# Side-chain edits in a minibinder against a DUF2188 protein

The target was a DUF2188 domain-containing protein from the Terrabacteria group, and the sequence used may represent just one domain of it. Its binding site centred on a serine-rich helix and the following loop, bordered by the basic N-terminal region and a stretch near the C-terminus.

Target sequence: MAKLSAKQRDKLPDDEFAYIADDGERKLPVNDAGHVRSAASYFSTTDFQSGDAKRKAAKKVLAAADEHGVELADTRTVTKAAKKKPAR

Starting minibinder, 91 residues: SLSLEEKLKALNKLVYEYSENHGFSDTFIAFQEQLEEYQEAVQDGDSDEKLAALLEKLQEKYDVLEADLKKNGMDEILEAIRKRFEAIKEN

The binder presented helix 1, helix 2 and their connecting loop to target residues G34 through T45, with target R9, R37 and R76 supplying salt bridges. Every structure here, and every rise, fall or lack of change in binding, was estimated by computation and not measured. Each trial was built on the best design up to that point, called the current lead, and compared with it.

## Trial 1: E20I

With E20I in binder helix 1, computed binding went up sharply, and the variant became the current lead. The glutamate had formed a salt bridge with target R9 and rested against P29, whereas isoleucine only grazed target L4, R9, P29 and H35. Such light contacts hardly account for so large a gain. Possibly these partly nonpolar surroundings made a carboxylate costlier to strip of water than its salt bridge could repay.

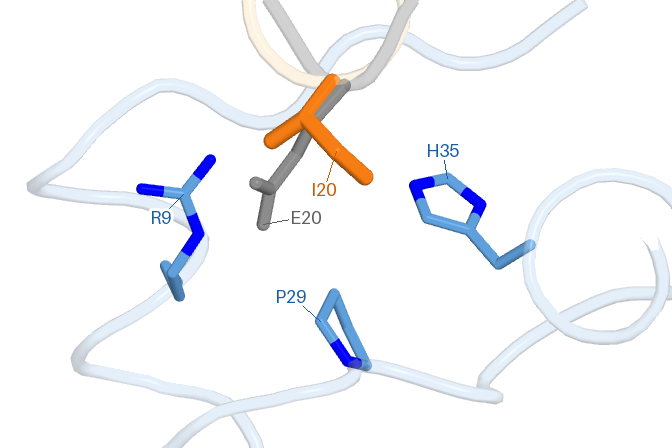
E20I with target R9, P29 and H35, showing the old side chain in gray, the new one in orange and target residues in blue. In every panel, a dashed line is a polar contact in that particular model; some don't hold up in repeat predictions, and the text doesn't count them.

## Trial 2: K13D

K13D, also in helix 1, sent computed binding down and was not kept. Lysine had lain against the ring of target Y42. Aspartate hydrogen-bonded to that tyrosine instead, and binder N12 lost its bond to the backbone of target S41. The new polar contact was apparently poor compensation for that bond and for lysine's long aliphatic stem.

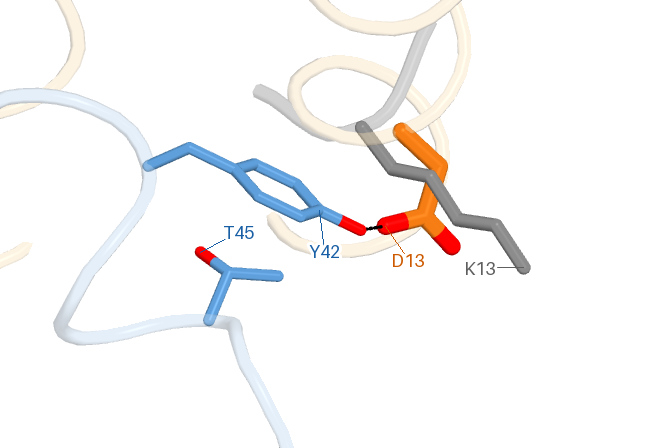
K13D beside target Y42 and T45.

## Trial 3: K9T

One turn earlier in helix 1, K9T brought computed binding down, so the lysine stayed. It had reached across to lean on target T45, which the shorter threonine scarcely met. Reach was probably what mattered at this end of the helix.

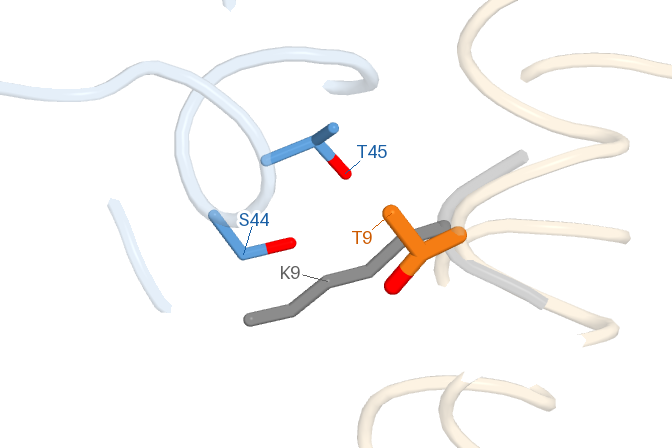
K9T near target S44 and T45.

## Trial 4: G23S

After G23S in the binder's connecting loop, computed binding went down, and the edit was dropped. Glycine had only brushed target K3. Serine made a hydrogen bond to the backbone of target M1, and binder S19 gained one to target S38, but binder F24 came away from target H35. The lost aromatic packing may have outweighed the added hydrogen bonds.

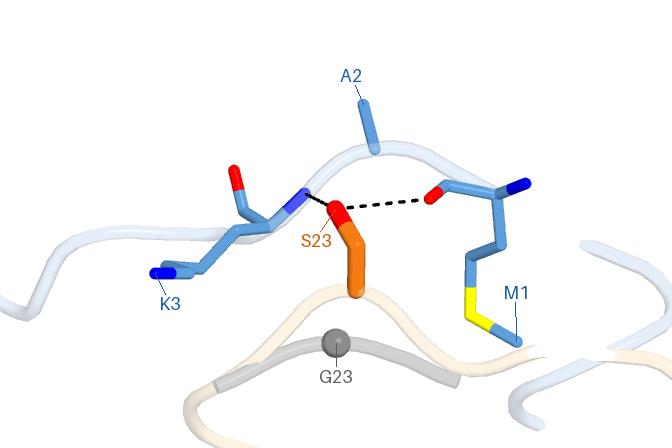
G23S with target M1, A2 and K3.

## Trial 5: D26A

D26A, near the start of helix 2, left computed binding essentially unchanged, and the current lead kept its aspartate. Neither side chain held a lasting contact with the target, consistent with a position that contributed little in this background.

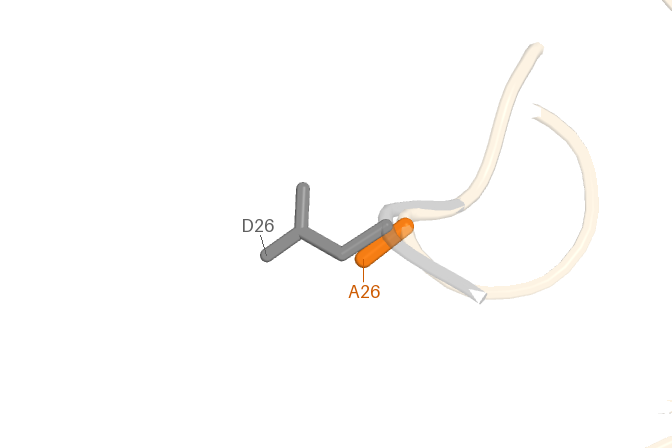
D26A, with no target residue near enough to be drawn.

## Trial 6: F24W

When F24W enlarged the loop's aromatic residue, computed binding went down, so phenylalanine was retained. Its ring had sat against target G34, H35 and S38. Tryptophan kept H35 and S38 but exchanged G34 for M1. A glycine lets a ring lie close to the helix backbone, and the larger indole may have fitted that spot less well.

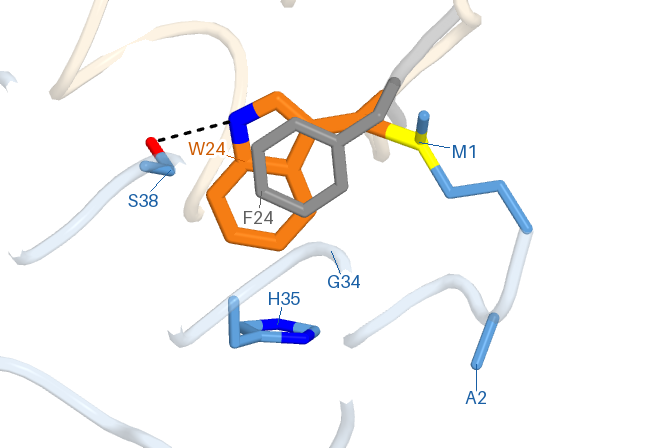
F24W among target M1, A2, G34, H35 and S38.

## Trial 7: G23K

G23K put a positive charge in the loop, and computed binding went down. Glycine's faint contact with target K3 gave way to a lysine with no consistent partner, although binder S19 again gained a bond to target S38. A cation was plausibly unwelcome so near the target's own lysine. The current lead stood.

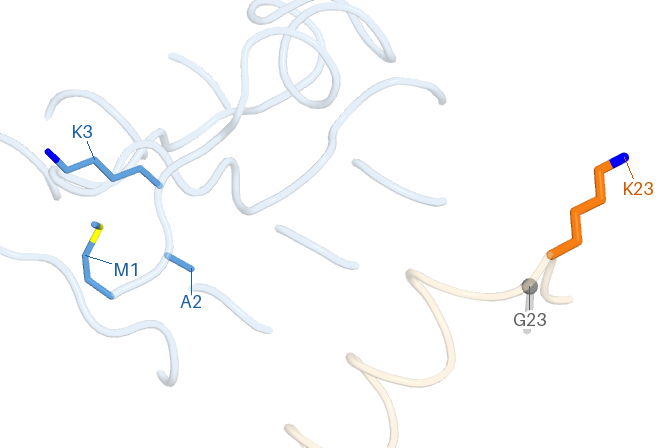
G23K alongside target M1, A2 and K3.

## Trial 8: I20D

I20D returned an acid to this helix 1 position and took computed binding down, leaving isoleucine in place. Aspartate replaced the isoleucine's light contacts with a salt bridge to target R9, and binder I29 picked up target M1. Both acids had now paired with R9 and both had ranked below isoleucine, which suggested that nonpolar character mattered more here than charge pairing.

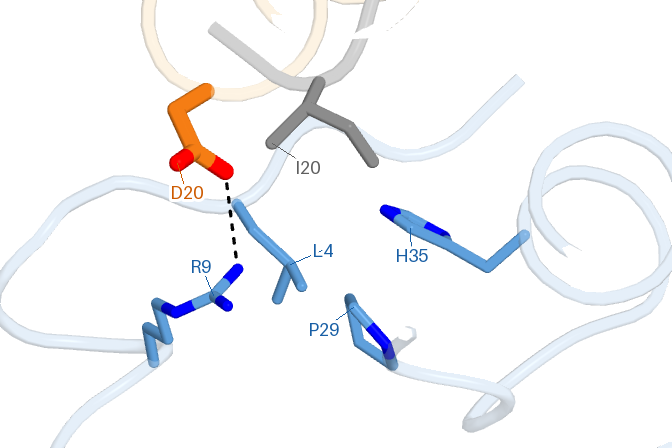
I20D with target L4, R9, P29 and H35.

## Trial 9: N12Y+Q32Y

N12Y+Q32Y placed a tyrosine on each interface helix, and computed binding went down steeply. In the current lead, binder N12 had hydrogen-bonded to the backbone of target S41, and binder Q32 to target S38. The variant could not be placed reliably, so there were no new contacts to interpret. Crowding against the target's central helix was conceivable, but neither edit could be blamed individually, and neither was kept.

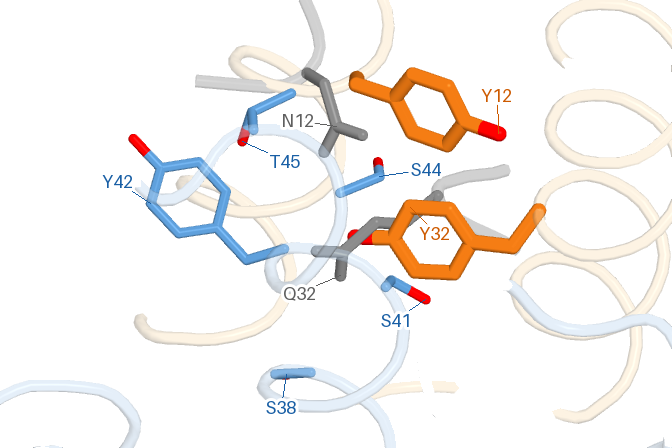
N12Y+Q32Y with target S38, S41, Y42, S44 and T45.

## Trial 10: G23D

G23D put a negative charge in the loop, and computed binding went up. Aspartate settled against target K3, which glycine had hardly reached. Binder Y16 gained packing and a hydrogen bond at target L28, the latter to its backbone, and the backbone of binder S19 bonded to target H35, while binder F24 lost target S38.

Since serine and lysine had both fared worse than glycine, an acid probably suited the target's basic N-terminal region, even though no salt bridge appeared. G23D joined E20I in the current lead.

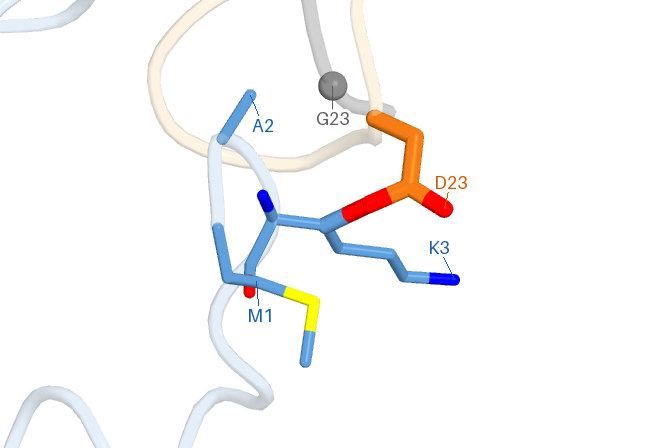
G23D next to target M1, A2 and K3.

## Trial 11: Y16W

With Y16W in helix 1, computed binding went down by a wide margin, and the tyrosine stayed. It had contacted target L28, S38 and Y42 while hydrogen-bonding to the L28 backbone. The tryptophan variant gave no trustworthy bound arrangement. An indole is broader and lacks the phenolic hydroxyl, so it may have met neither the shape nor the polar needs of this position.

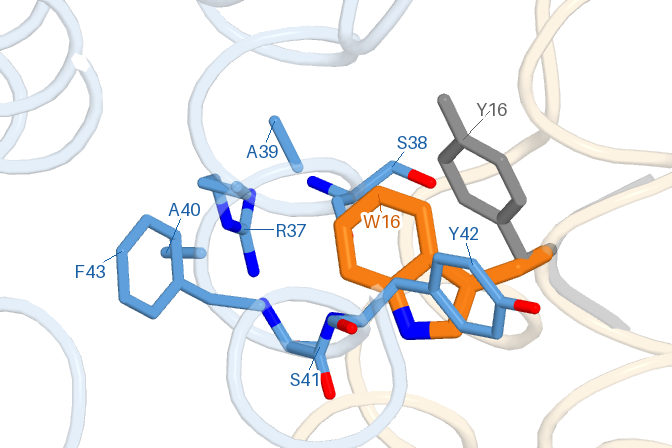
Y16W, with the variant superimposed on the earlier design's pose, beside target R37 through F43.

## Trial 12: D23A+F24I

The paired loop edits D23A+F24I moved computed binding down and were set aside. Alanine only skimmed target M1, A2 and K3, where aspartate had rested on K3. Isoleucine gave up the phenylalanine's contacts with target A2, G34 and H35 for a marginal one with S38.

Binder Y16 also lost target L28, and binder I29 lost target S38, although binder D26 gained a salt bridge to target R37. The loop seemed to have loosened its hold, but each edit's share remained unresolved.

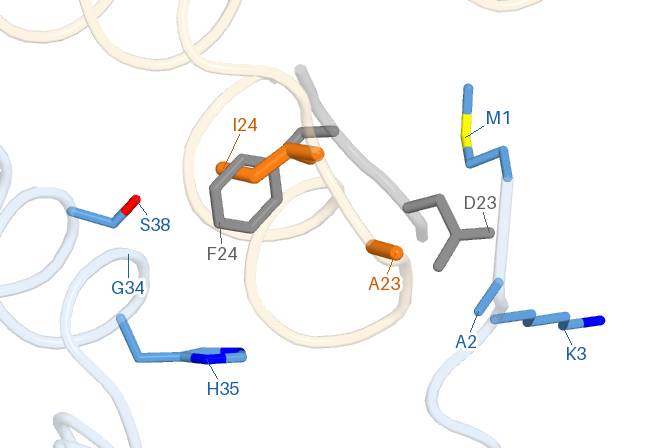
D23A+F24I with target M1, A2, K3, G34, H35 and S38.

## Trial 13: Q32F

Q32F in helix 2 sent computed binding up and was carried forward with E20I and G23D. Glutamine had hydrogen-bonded to target S38 and lain against S38 and S41. Phenylalanine covered both serines and extended to target Y42. Around it, binder N12 traded its bond to target S41 for contact with Y42, while binder K13 lost target Y42 and binder Y16 lost target S38.

Small serine side chains can leave a helix face open to a ring, and covering this one was apparently worth more than hydrogen-bonding to it. Tyrosine had been tried here only alongside N12Y, so the two rings could not be compared directly.

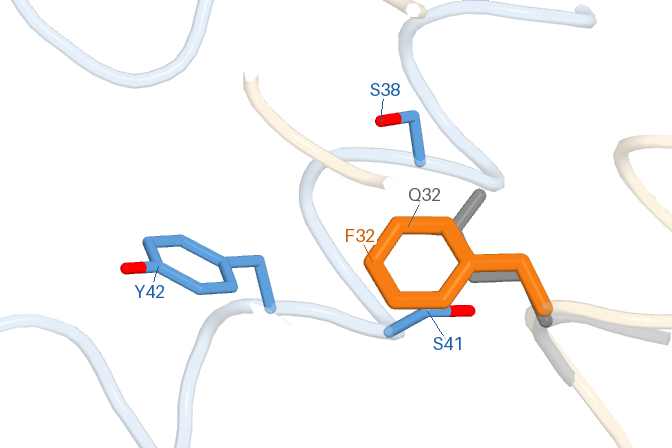
Q32F facing target S38, S41 and Y42.

## Trial 14: F32T

At the same position, F32T brought computed binding down, and the current lead kept its ring. Threonine made only glancing contact with target S41, in place of packing across S38, S41 and Y42. Binder N12 recovered its bond to target S41, and binder K13 its contact with target Y42. That these did not make up the difference supported a direct contribution from the phenylalanine.

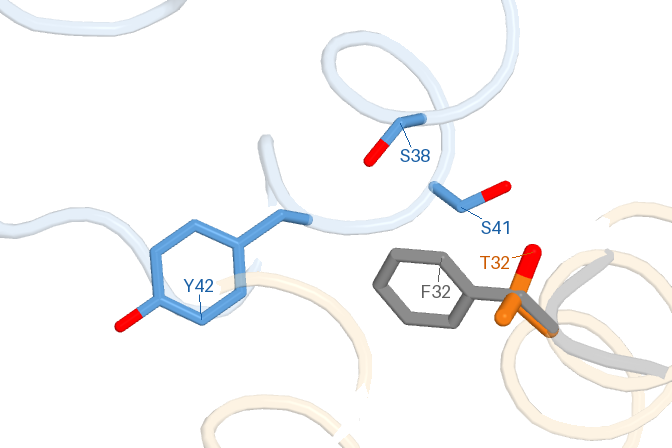
F32T opposite target S38, S41 and Y42.

## Trial 15: I29K

Following I29K in helix 2, computed binding went far down, and the edit was discarded. Isoleucine had nestled against target R37 and S38, whereas the lysine variant's placement was too uncertain to read. Losing a compact hydrophobic group and bringing a positive charge toward R37 could both have contributed.

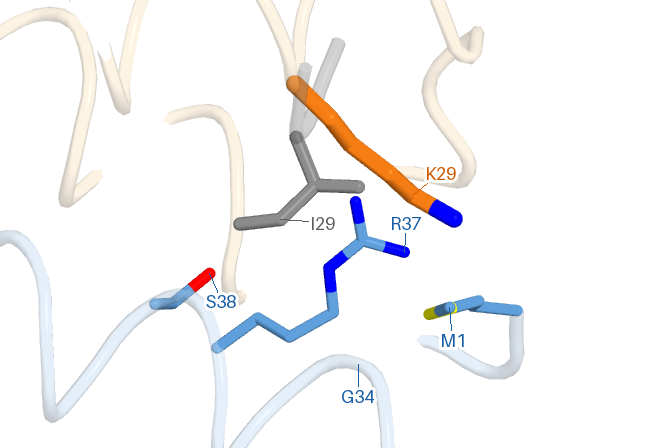
I29K with target M1, G34, R37 and S38.

## Trial 16: S19N

S19N in helix 1 drove computed binding down sharply, so serine remained. Asparagine preserved a hydrogen bond to target S38, but the bond from this residue's backbone to target H35 disappeared. Binder Y16 shifted from target L28 to S38, binder F24 lost target A2, and binder N12 gained bonds to target S41 and T45. These scattered changes suggested a close fit, in which even a modestly larger side chain displaced its neighbours.

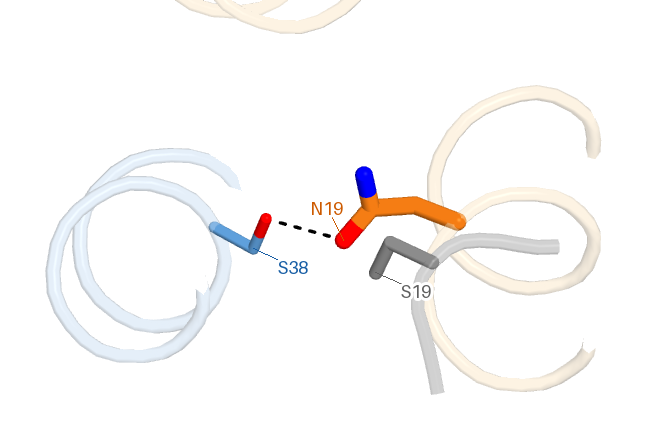
S19N beside target S38.

## Trial 17: I29Y

When I29Y introduced a ring into helix 2, computed binding went down heavily, and isoleucine was kept. Tyrosine maintained the contacts with target R37 and S38 and added hydrogen bonds to S38 and the G34 backbone. Binder I20 gained contact with target H35, and binder D26 a salt bridge to target R37.

However, binder Y16 again left target L28 for S38, and binder S19 lost its backbone bond to target H35. The bulkier residue may have made local contacts at the expense of the seating of helix 1. Together with I29K, this pointed to a preference for a compact nonpolar side chain.

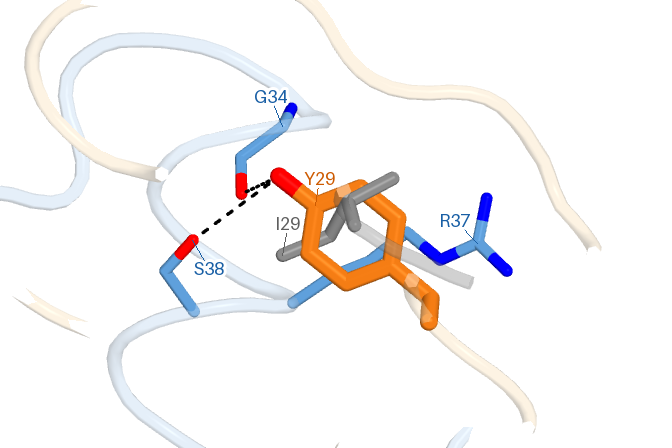
I29Y near target G34, R37 and S38.

## Trial 18: N21D+E40N

N21D+E40N added an acid to helix 1 and removed one from helix 2, and computed binding went down a long way. Binder position 21 exchanged a hydrogen bond to target R9 for a salt bridge, while position 40 kept a bond to target T77 and added one to S44.

Elsewhere, binder Y16 lost its bond to target L28 and met S38, and packing was lost between binder D23 and target K3 and between binder E33 and target R37. The edited residues' own contacts did not explain so large a fall, and their effects could not be separated. Neither was kept.

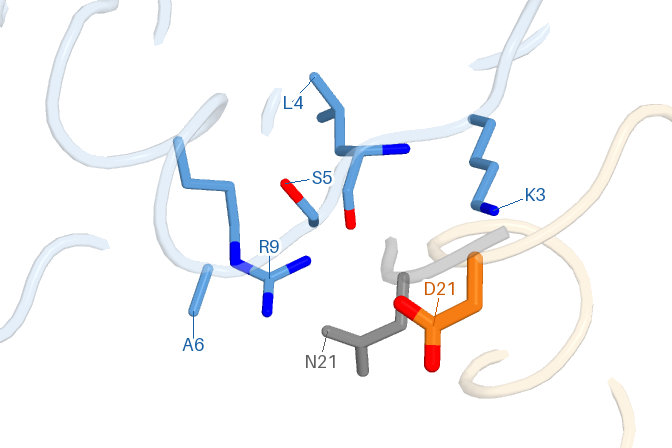
N21D with target K3, L4, S5, A6 and R9.

## Trial 19: N12M+E36S

With N12M+E36S, in helices 1 and 2 respectively, computed binding went up, and both edits entered the current lead. Methionine spanned target Y42 and T45, where asparagine had rested only on Y42. Serine stayed against target S41, added a bond to its backbone, and replaced the glutamate's salt bridge to target R76 with a hydrogen bond.

Binder Q39 gained contacts with target S44 and T45, and binder D26 paired with target R37, while binder E40 lost a hydrogen bond to target T77. A flexible hydrophobic residue and a small polar one may have let the helices fit the target more closely, though the gain could be assigned only to the pair.

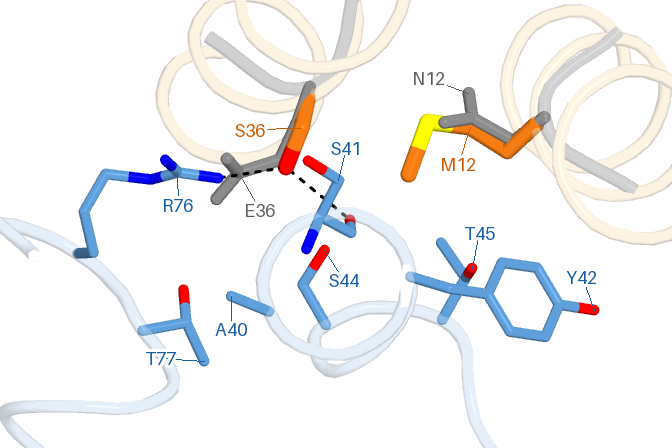
N12M+E36S with target A40, S41, Y42, S44, T45, R76 and T77.

## The final design and the target's preferences

The best design of the series carried E20I+G23D+Q32F+N12M+E36S. Its computed binding was far above that of the start, and its interface was predicted with confidence.

Final sequence: SLSLEEKLKALMKLVYEYSINHDFSDTFIAFFEQLSEYQEAVQDGDSDEKLAALLEKLQEKYDVLEADLKKNGMDEILEAIRKRFEAIKEN

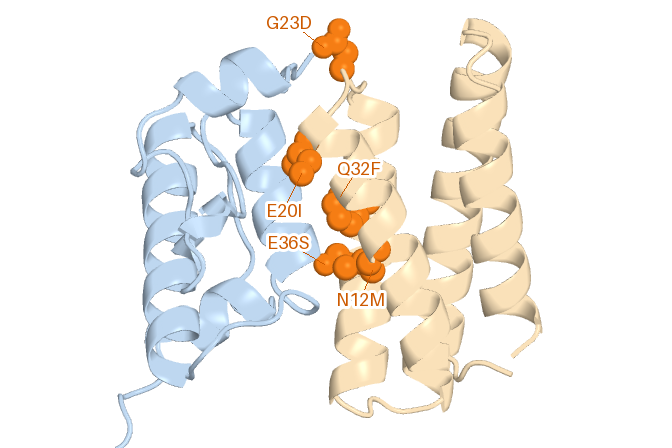
The whole final complex, with the target in pale blue, the binder in pale orange and side chains that differ from the start as orange spheres.

The predictions favored a closely sized hydrophobic surface over the target's central helix. On the binder, that meant tyrosine at 16 between target L28 and Y42, phenylalanine at 24 over G34 and H35, isoleucine at 29 against R37 and S38, and phenylalanine at 32 across S38, S41 and Y42. They also favored a small serine at binder position 19, nonpolar isoleucine at 20 and, as a pair, methionine at 12 with serine at 36.

Around this core, the models preferred an acid at binder position 23, beside target K3, and long lysines at binder positions 9 and 13 over the shorter residues tried. Binder D26, E33, E40 and D44 made the final salt bridges to target R37, R76 and K80, though no trial isolated a benefit from any of them.

The predictions argued against acids at binder position 20, serine or lysine at 23, tryptophan at 16 or 24, asparagine at 19, lysine or tyrosine at 29, and threonine at 32, as well as the pairs N12Y+Q32Y, D23A+F24I and N21D+E40N. Added hydrogen bonds and salt bridges often accompanied lower computed binding, so the favored side chain was generally one that fitted its own spot while leaving the binder's Y16 and connecting loop seated on the target.